User: The target is flagellin N-methylase from Synergistales.

Target sequence: MKEYKNKRWWKDGLYFSCLGCGRCCGGEPGYVWLDTNEIFAIANFLEMDVVDTLRSFARRVSGRISLMELENGDCVFLADGRCRIYPVRPLQCRTYPFWPSVLQSPRSWRLEGQRCPGIGQGSFYPQETIDRLLSHISAMGL

Starting minibinder sequence: SQEEPEREDRISLRIAAFLMDLFAQAFRRGDKAFMRALIQSMKYLARQQKNPDVKAYPLELVAEMERKV

Advisor: All structures and binding effects discussed here are inferred by computation rather than measured.

User: Does L45V improve the binder's affinity for the target?

Advisor: No, predicted affinity drops. Leu45, on the binder's second helix, rests against the target's Val51. Valine keeps that contact, but binder Tyr44 and Gln48 lose their hydrogen bonds to target Asp52 and Arg55. The shorter side chain may seat this helix less well. The starting design remains the reference.

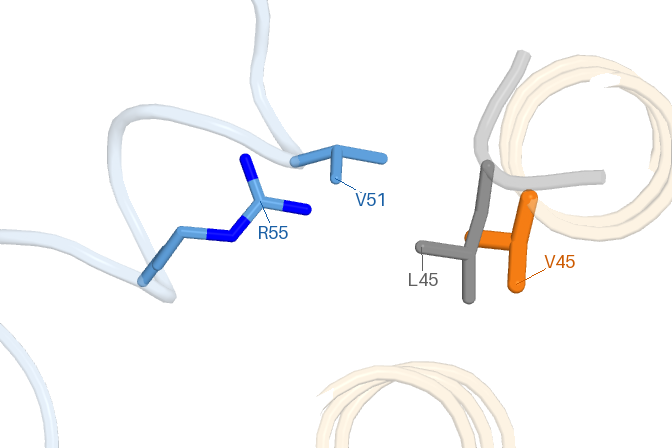
L45V beside target Val51 and Arg55, with the old side chain gray, the new one orange and target residues blue. In every panel, a dashed line is a polar contact in that particular model; some don't hold up in repeat predictions, and the text doesn't count them.

User: What outcome would you anticipate from I15W?

Advisor: A large decline in predicted binding. Ile15, on the binder's first helix, fits against target Val51, Leu54 and Arg55. The tryptophan mutant cannot be placed reliably on the target, so its contacts are unknown, though the ring may simply be too bulky.

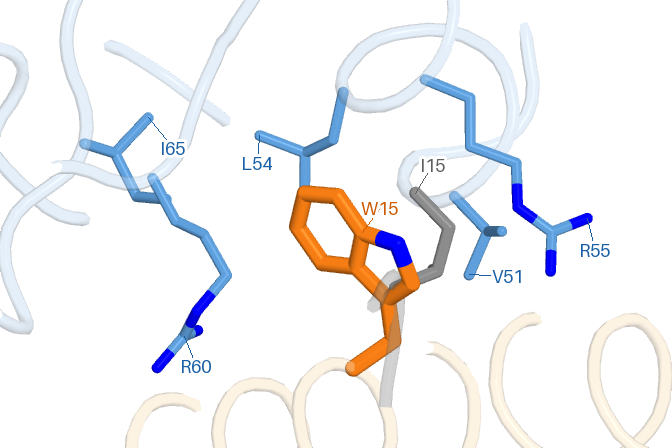
I15W with target Val51, Leu54, Arg55, Arg60 and Ile65.

User: Is I15Y expected to enhance or reduce affinity?

Advisor: It is expected to reduce it sharply. Again, a large aromatic replaces the isoleucine lying along the target's helix, and no trustworthy bound arrangement emerges. That suggests limited room here.

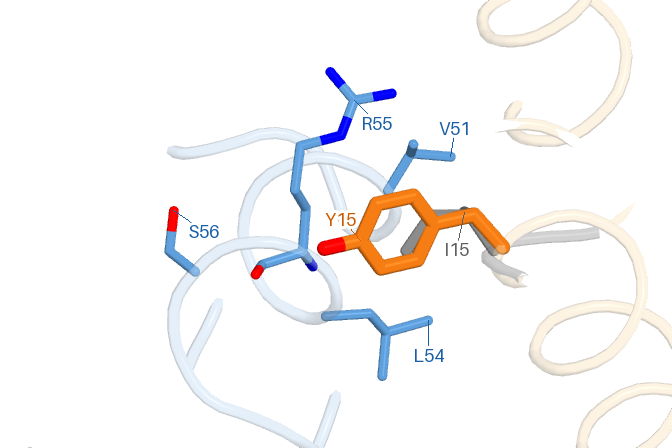
I15Y with target Val51, Leu54, Arg55 and Ser56.

User: Tighter or looser binding after Q25E and F34I together?

Advisor: Tighter, by prediction, and this mutant becomes the reference. On the binder's first helix, Glu25 keeps glutamine's hydrogen bond to the side chain of target Thr36 but loses the one to its backbone. On the second, Ile34 touches only target Phe40, whereas phenylalanine also reaches Thr36 and Asn37. These contacts don't explain the gain, and neither swap can be credited alone.

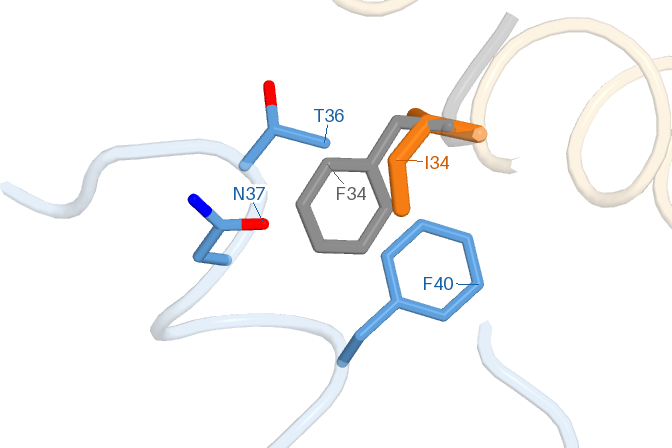
F34I with target Thr36, Asn37 and Phe40.

User: Would L45M hurt the binder's grip?

Advisor: Yes, it is predicted to weaken binding, so leucine stays. Both side chains meet target Val51, leaving no obvious cause in the contacts. Leucine's branched shape may fit that surface better than flexible methionine.

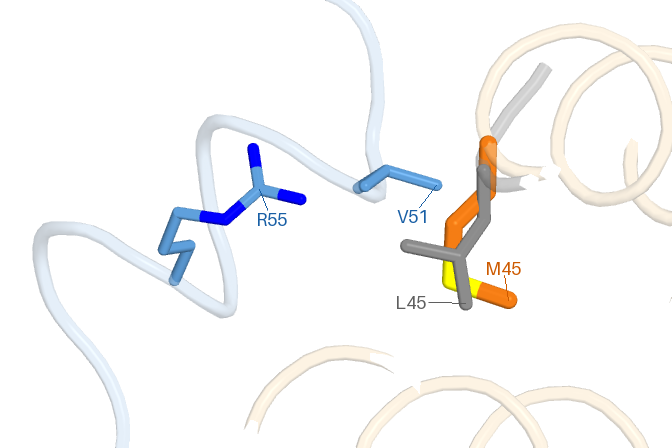
L45M with target Val51 and Arg55.

User: Predict the effect of I15E on complex formation.

Advisor: It is predicted to be essentially unaffected. Glutamate gives up isoleucine's contact with target Leu54, stays against Val51 and Arg55, and forms a salt bridge with that arginine. Binder Arg14 also gains a hydrogen bond to the backbone of target Ala58, and binder Leu19 reaches target Val51. These gains may only offset the lost nonpolar contact. The reference keeps Ile15.

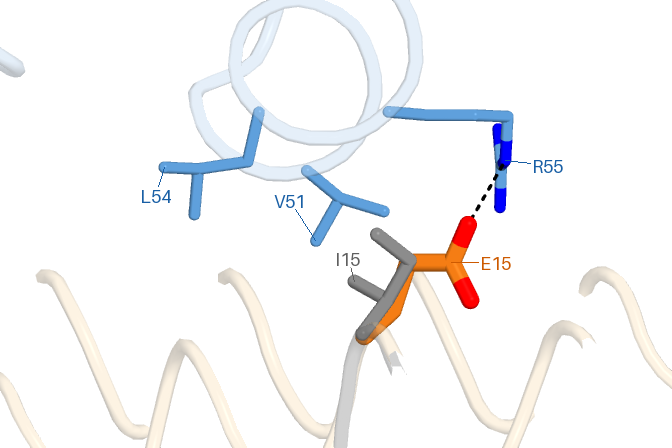
I15E with target Val51, Leu54 and Arg55.

User: Does L45V improve affinity now that the reference carries Q25E and F34I?

Advisor: No, computed affinity drops here too. Valine still touches target Val51, and this time no neighbouring hydrogen bonds disappear. That points toward leucine's own reach or shape as the thing that matters.

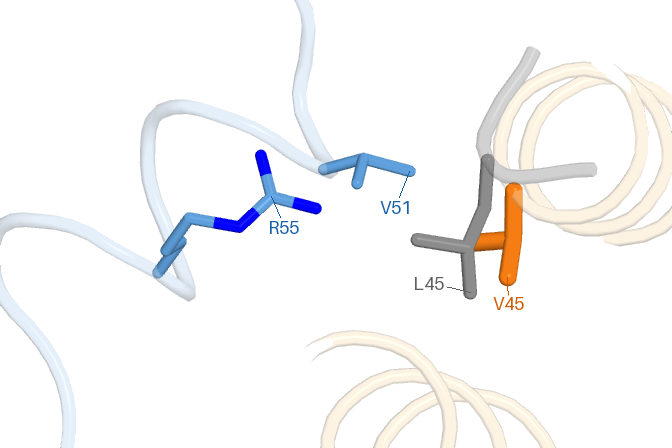
L45V with target Val51 and Arg55.

User: What would you anticipate from I15T with Q48E?

Advisor: A steep decline in modelled binding. Binder Thr15 retains target Val51 but loses Leu54 and Arg55. In the reference, Gln48 on the binder's second helix hydrogen-bonds to target Asp52 and Arg55. Glutamate makes a salt bridge with the arginine but brings negative charge close to the aspartate. Lost packing, repulsion or both could be responsible, and neither swap is kept.

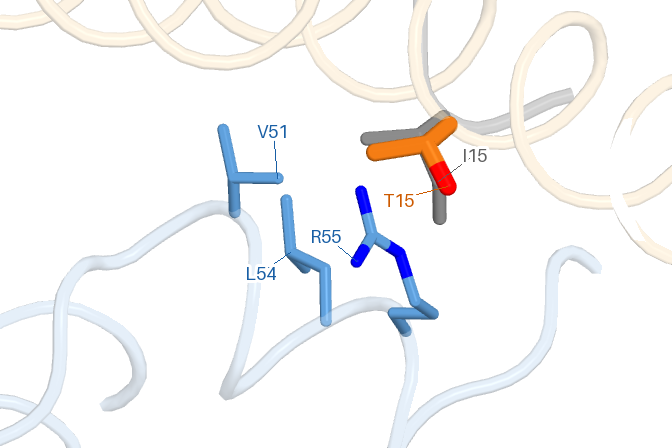
I15T with target Val51, Leu54 and Arg55.

User: Is L22M expected to be affinity-enhancing or affinity-reducing?

Advisor: It is expected to be enhancing, and it joins the reference. Leu22, on the binder's first helix, nestles among target Thr36, Ile39 and Ile65. Methionine preserves those contacts and extends to Leu54, so its longer chain probably fills this largely nonpolar patch more completely.

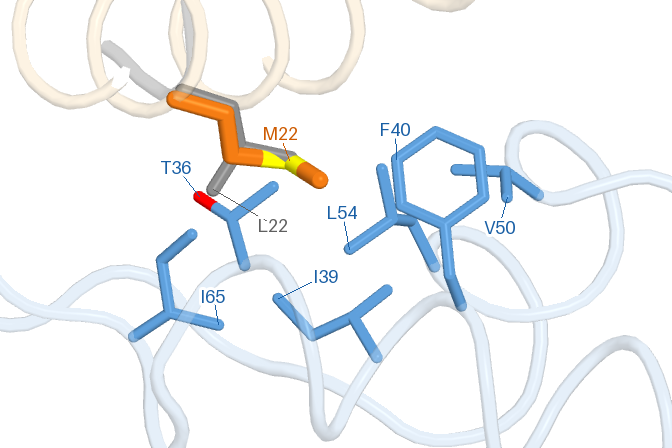
L22M with target Thr36, Ile39, Phe40, Val50, Leu54 and Ile65.

User: Tighter or looser after F18M?

Advisor: Tighter binding is predicted, so this swap is carried forward. Phe18, on the binder's first helix, lies across target Leu54 and the strand residues Ala58, Arg59, Arg60 and Ile65. Methionine keeps all but Ala58. Meanwhile, binder Glu25 gains a hydrogen bond to the backbone of target Thr36, and binder Ile15 loses touch with target Val51. Replacing the rigid ring may let the helix settle more comfortably.

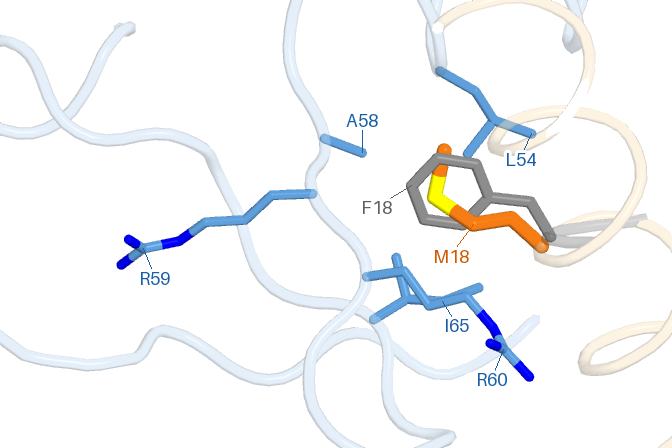
F18M with target Leu54, Ala58, Arg59, Arg60 and Ile65.

User: Would Y44K with P58L hurt the binder's grip?

Advisor: No, binding is expected to hold steady. Tyr44, on the binder's second helix, covers target Asp49, Val51 and Asp52 and hydrogen-bonds to Asp52. Lysine loses Val51 but forms salt bridges with both aspartates, plausibly an even trade. Position 58, on the binder's third helix, makes no lasting target contact as proline or leucine. The reference is unchanged.

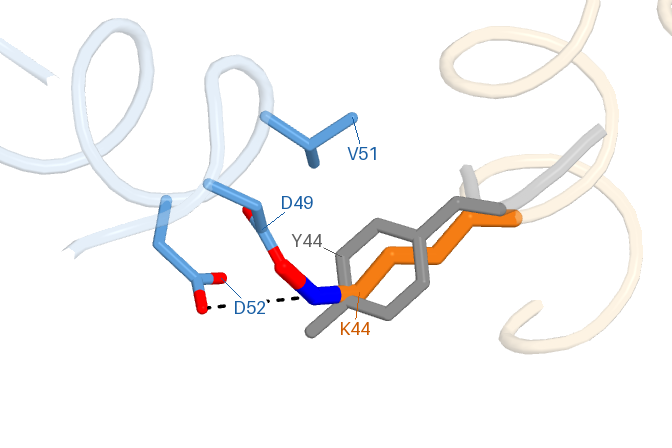
Y44K with target Asp49, Val51 and Asp52.

User: Predict how R14E with L45R affects complex formation.

Advisor: It is predicted to be disfavoured, so neither swap is kept. Binder Arg14 only grazes target Arg60, while glutamate lies against it and hydrogen-bonds to its backbone. Binder Arg45 keeps leucine's contact with target Val51 and forms salt bridges with Asp49 and Asp52, but sits near the positive Arg55. Binder Leu19 gains contact with target Val51, yet binder Tyr44 loses its hold on Asp49, Val51 and Asp52. That loss and the repulsion may outweigh the gains, though the swaps' effects can't be separated.

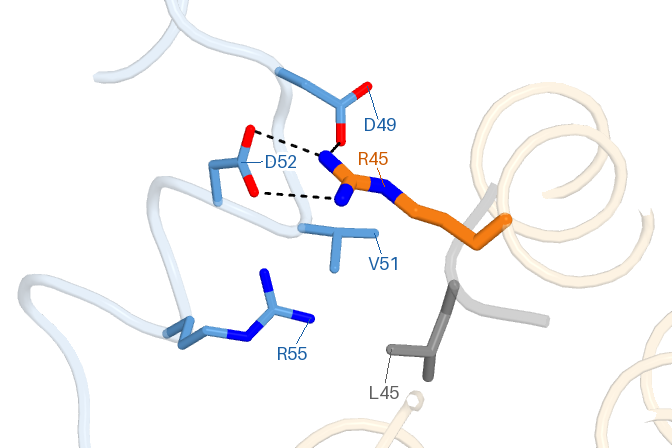
L45R with target Asp49, Val51, Asp52 and Arg55.

User: What outcome would you anticipate for I34K?

Advisor: Essentially no change in predicted binding. Like isoleucine, lysine leans on target Phe40, and it also touches and hydrogen-bonds to Asn37. Such a bond may add little when water can serve the same groups. The reference keeps Ile34.

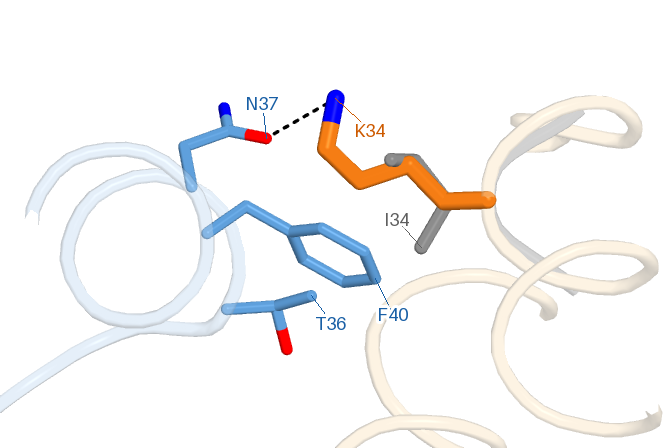
I34K with target Thr36, Asn37 and Phe40.

User: Is I34Y expected to enhance or reduce affinity?

Advisor: It is expected to do neither. Tyrosine spreads beyond target Phe40 to Thr36 and Asn37, and binder Arg14 gains a hydrogen bond to the backbone of target Ala58. The wider footprint brings no evident benefit, so isoleucine stays.

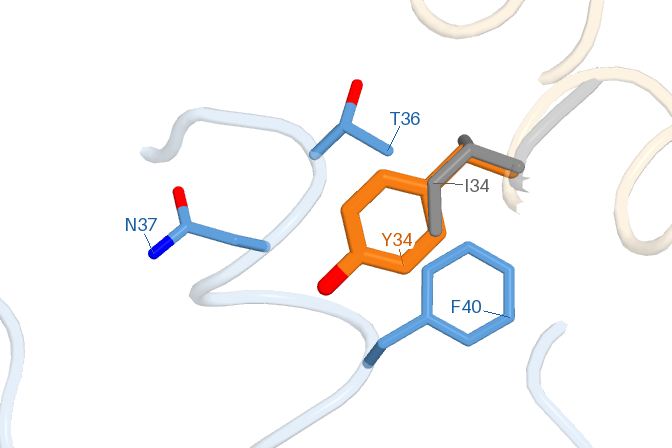
I34Y with target Thr36, Asn37 and Phe40.

User: Tighter or looser after Y44K alone?

Advisor: Neither, really, according to the prediction. Lysine retains tyrosine's contacts with target Asp49 and Val51 and exchanges the hydrogen bond to Asp52 for salt bridges with both aspartates. The cost of drawing charged groups away from water may cancel their attraction. The reference keeps Tyr44.

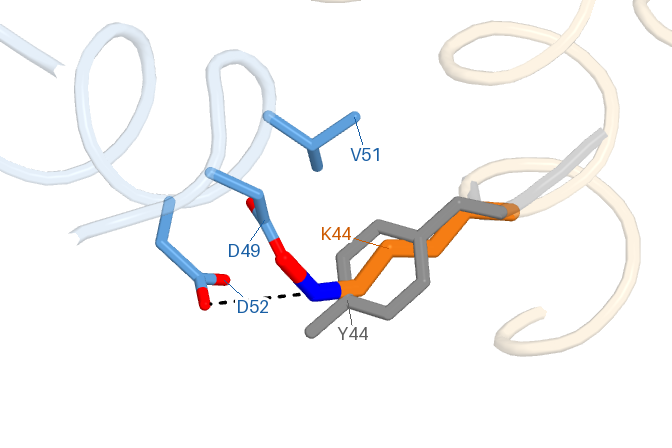
Y44K with target Asp49, Val51 and Asp52.

User: Would D21K with L38Q hurt the binder's grip?

Advisor: Yes, it is predicted to weaken binding greatly. In the reference, Asp21 on the binder's first helix forms a salt bridge with target Arg60, and Leu38 on its second rests against target Phe40. The mutant has no dependable docked structure. Lysine could repel the arginine, and polar glutamine could suit the aromatic ring poorly, but either swap might dominate.

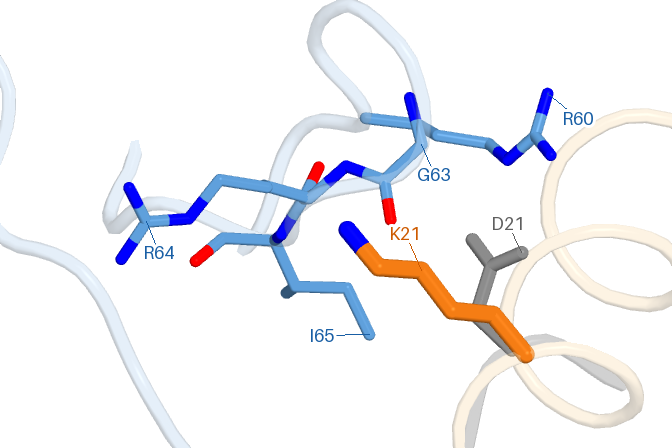
D21K, with the mutant laid onto the reference's pose, beside target Arg60, Gly63, Arg64 and Ile65.

User: Which design comes out best overall?

Advisor: The one carrying F18M, L22M, Q25E and F34I. It is predicted to bind far better than the start, and its interface is modelled with confidence.

Final sequence: SQEEPEREDRISLRIAAMLMDMFAEAFRRGDKAIMRALIQSMKYLARQQKNPDVKAYPLELVAEMERKV

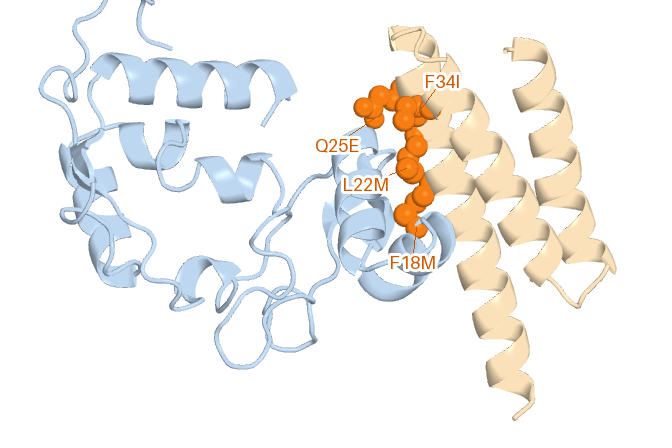
The whole final complex, with the target pale blue, the binder pale orange and side chains that differ from the start as orange spheres.

User: What does this target want from a binder?

Advisor: The predictions favour flexible, nonpolar methionine at binder positions 18 and 22, covering the patch around target Ile39, Leu54 and Ile65. Binder Ile34, Ala37 and Leu38 gather around target Phe40, although position 34 also accepts lysine or tyrosine. Against target Val51, binder position 45 prefers leucine to valine or methionine.

Among the polar contacts, the favoured design pairs binder Asp21 with target Arg60, binder Glu25 with target Thr36, and the binder's neutral Gln48 with the target's oppositely charged Asp52 and Arg55. Binder position 44 can face target Asp49 and Asp52 with tyrosine or lysine, and position 15 can meet target Arg55 with isoleucine or glutamate.

The predictions argue against large aromatics at binder position 15 and against the pairs I15T with Q48E, R14E with L45R, and D21K with L38Q. Added salt bridges are no guarantee of stronger predicted binding, and the clearest gains appear to come from a better nonpolar fit.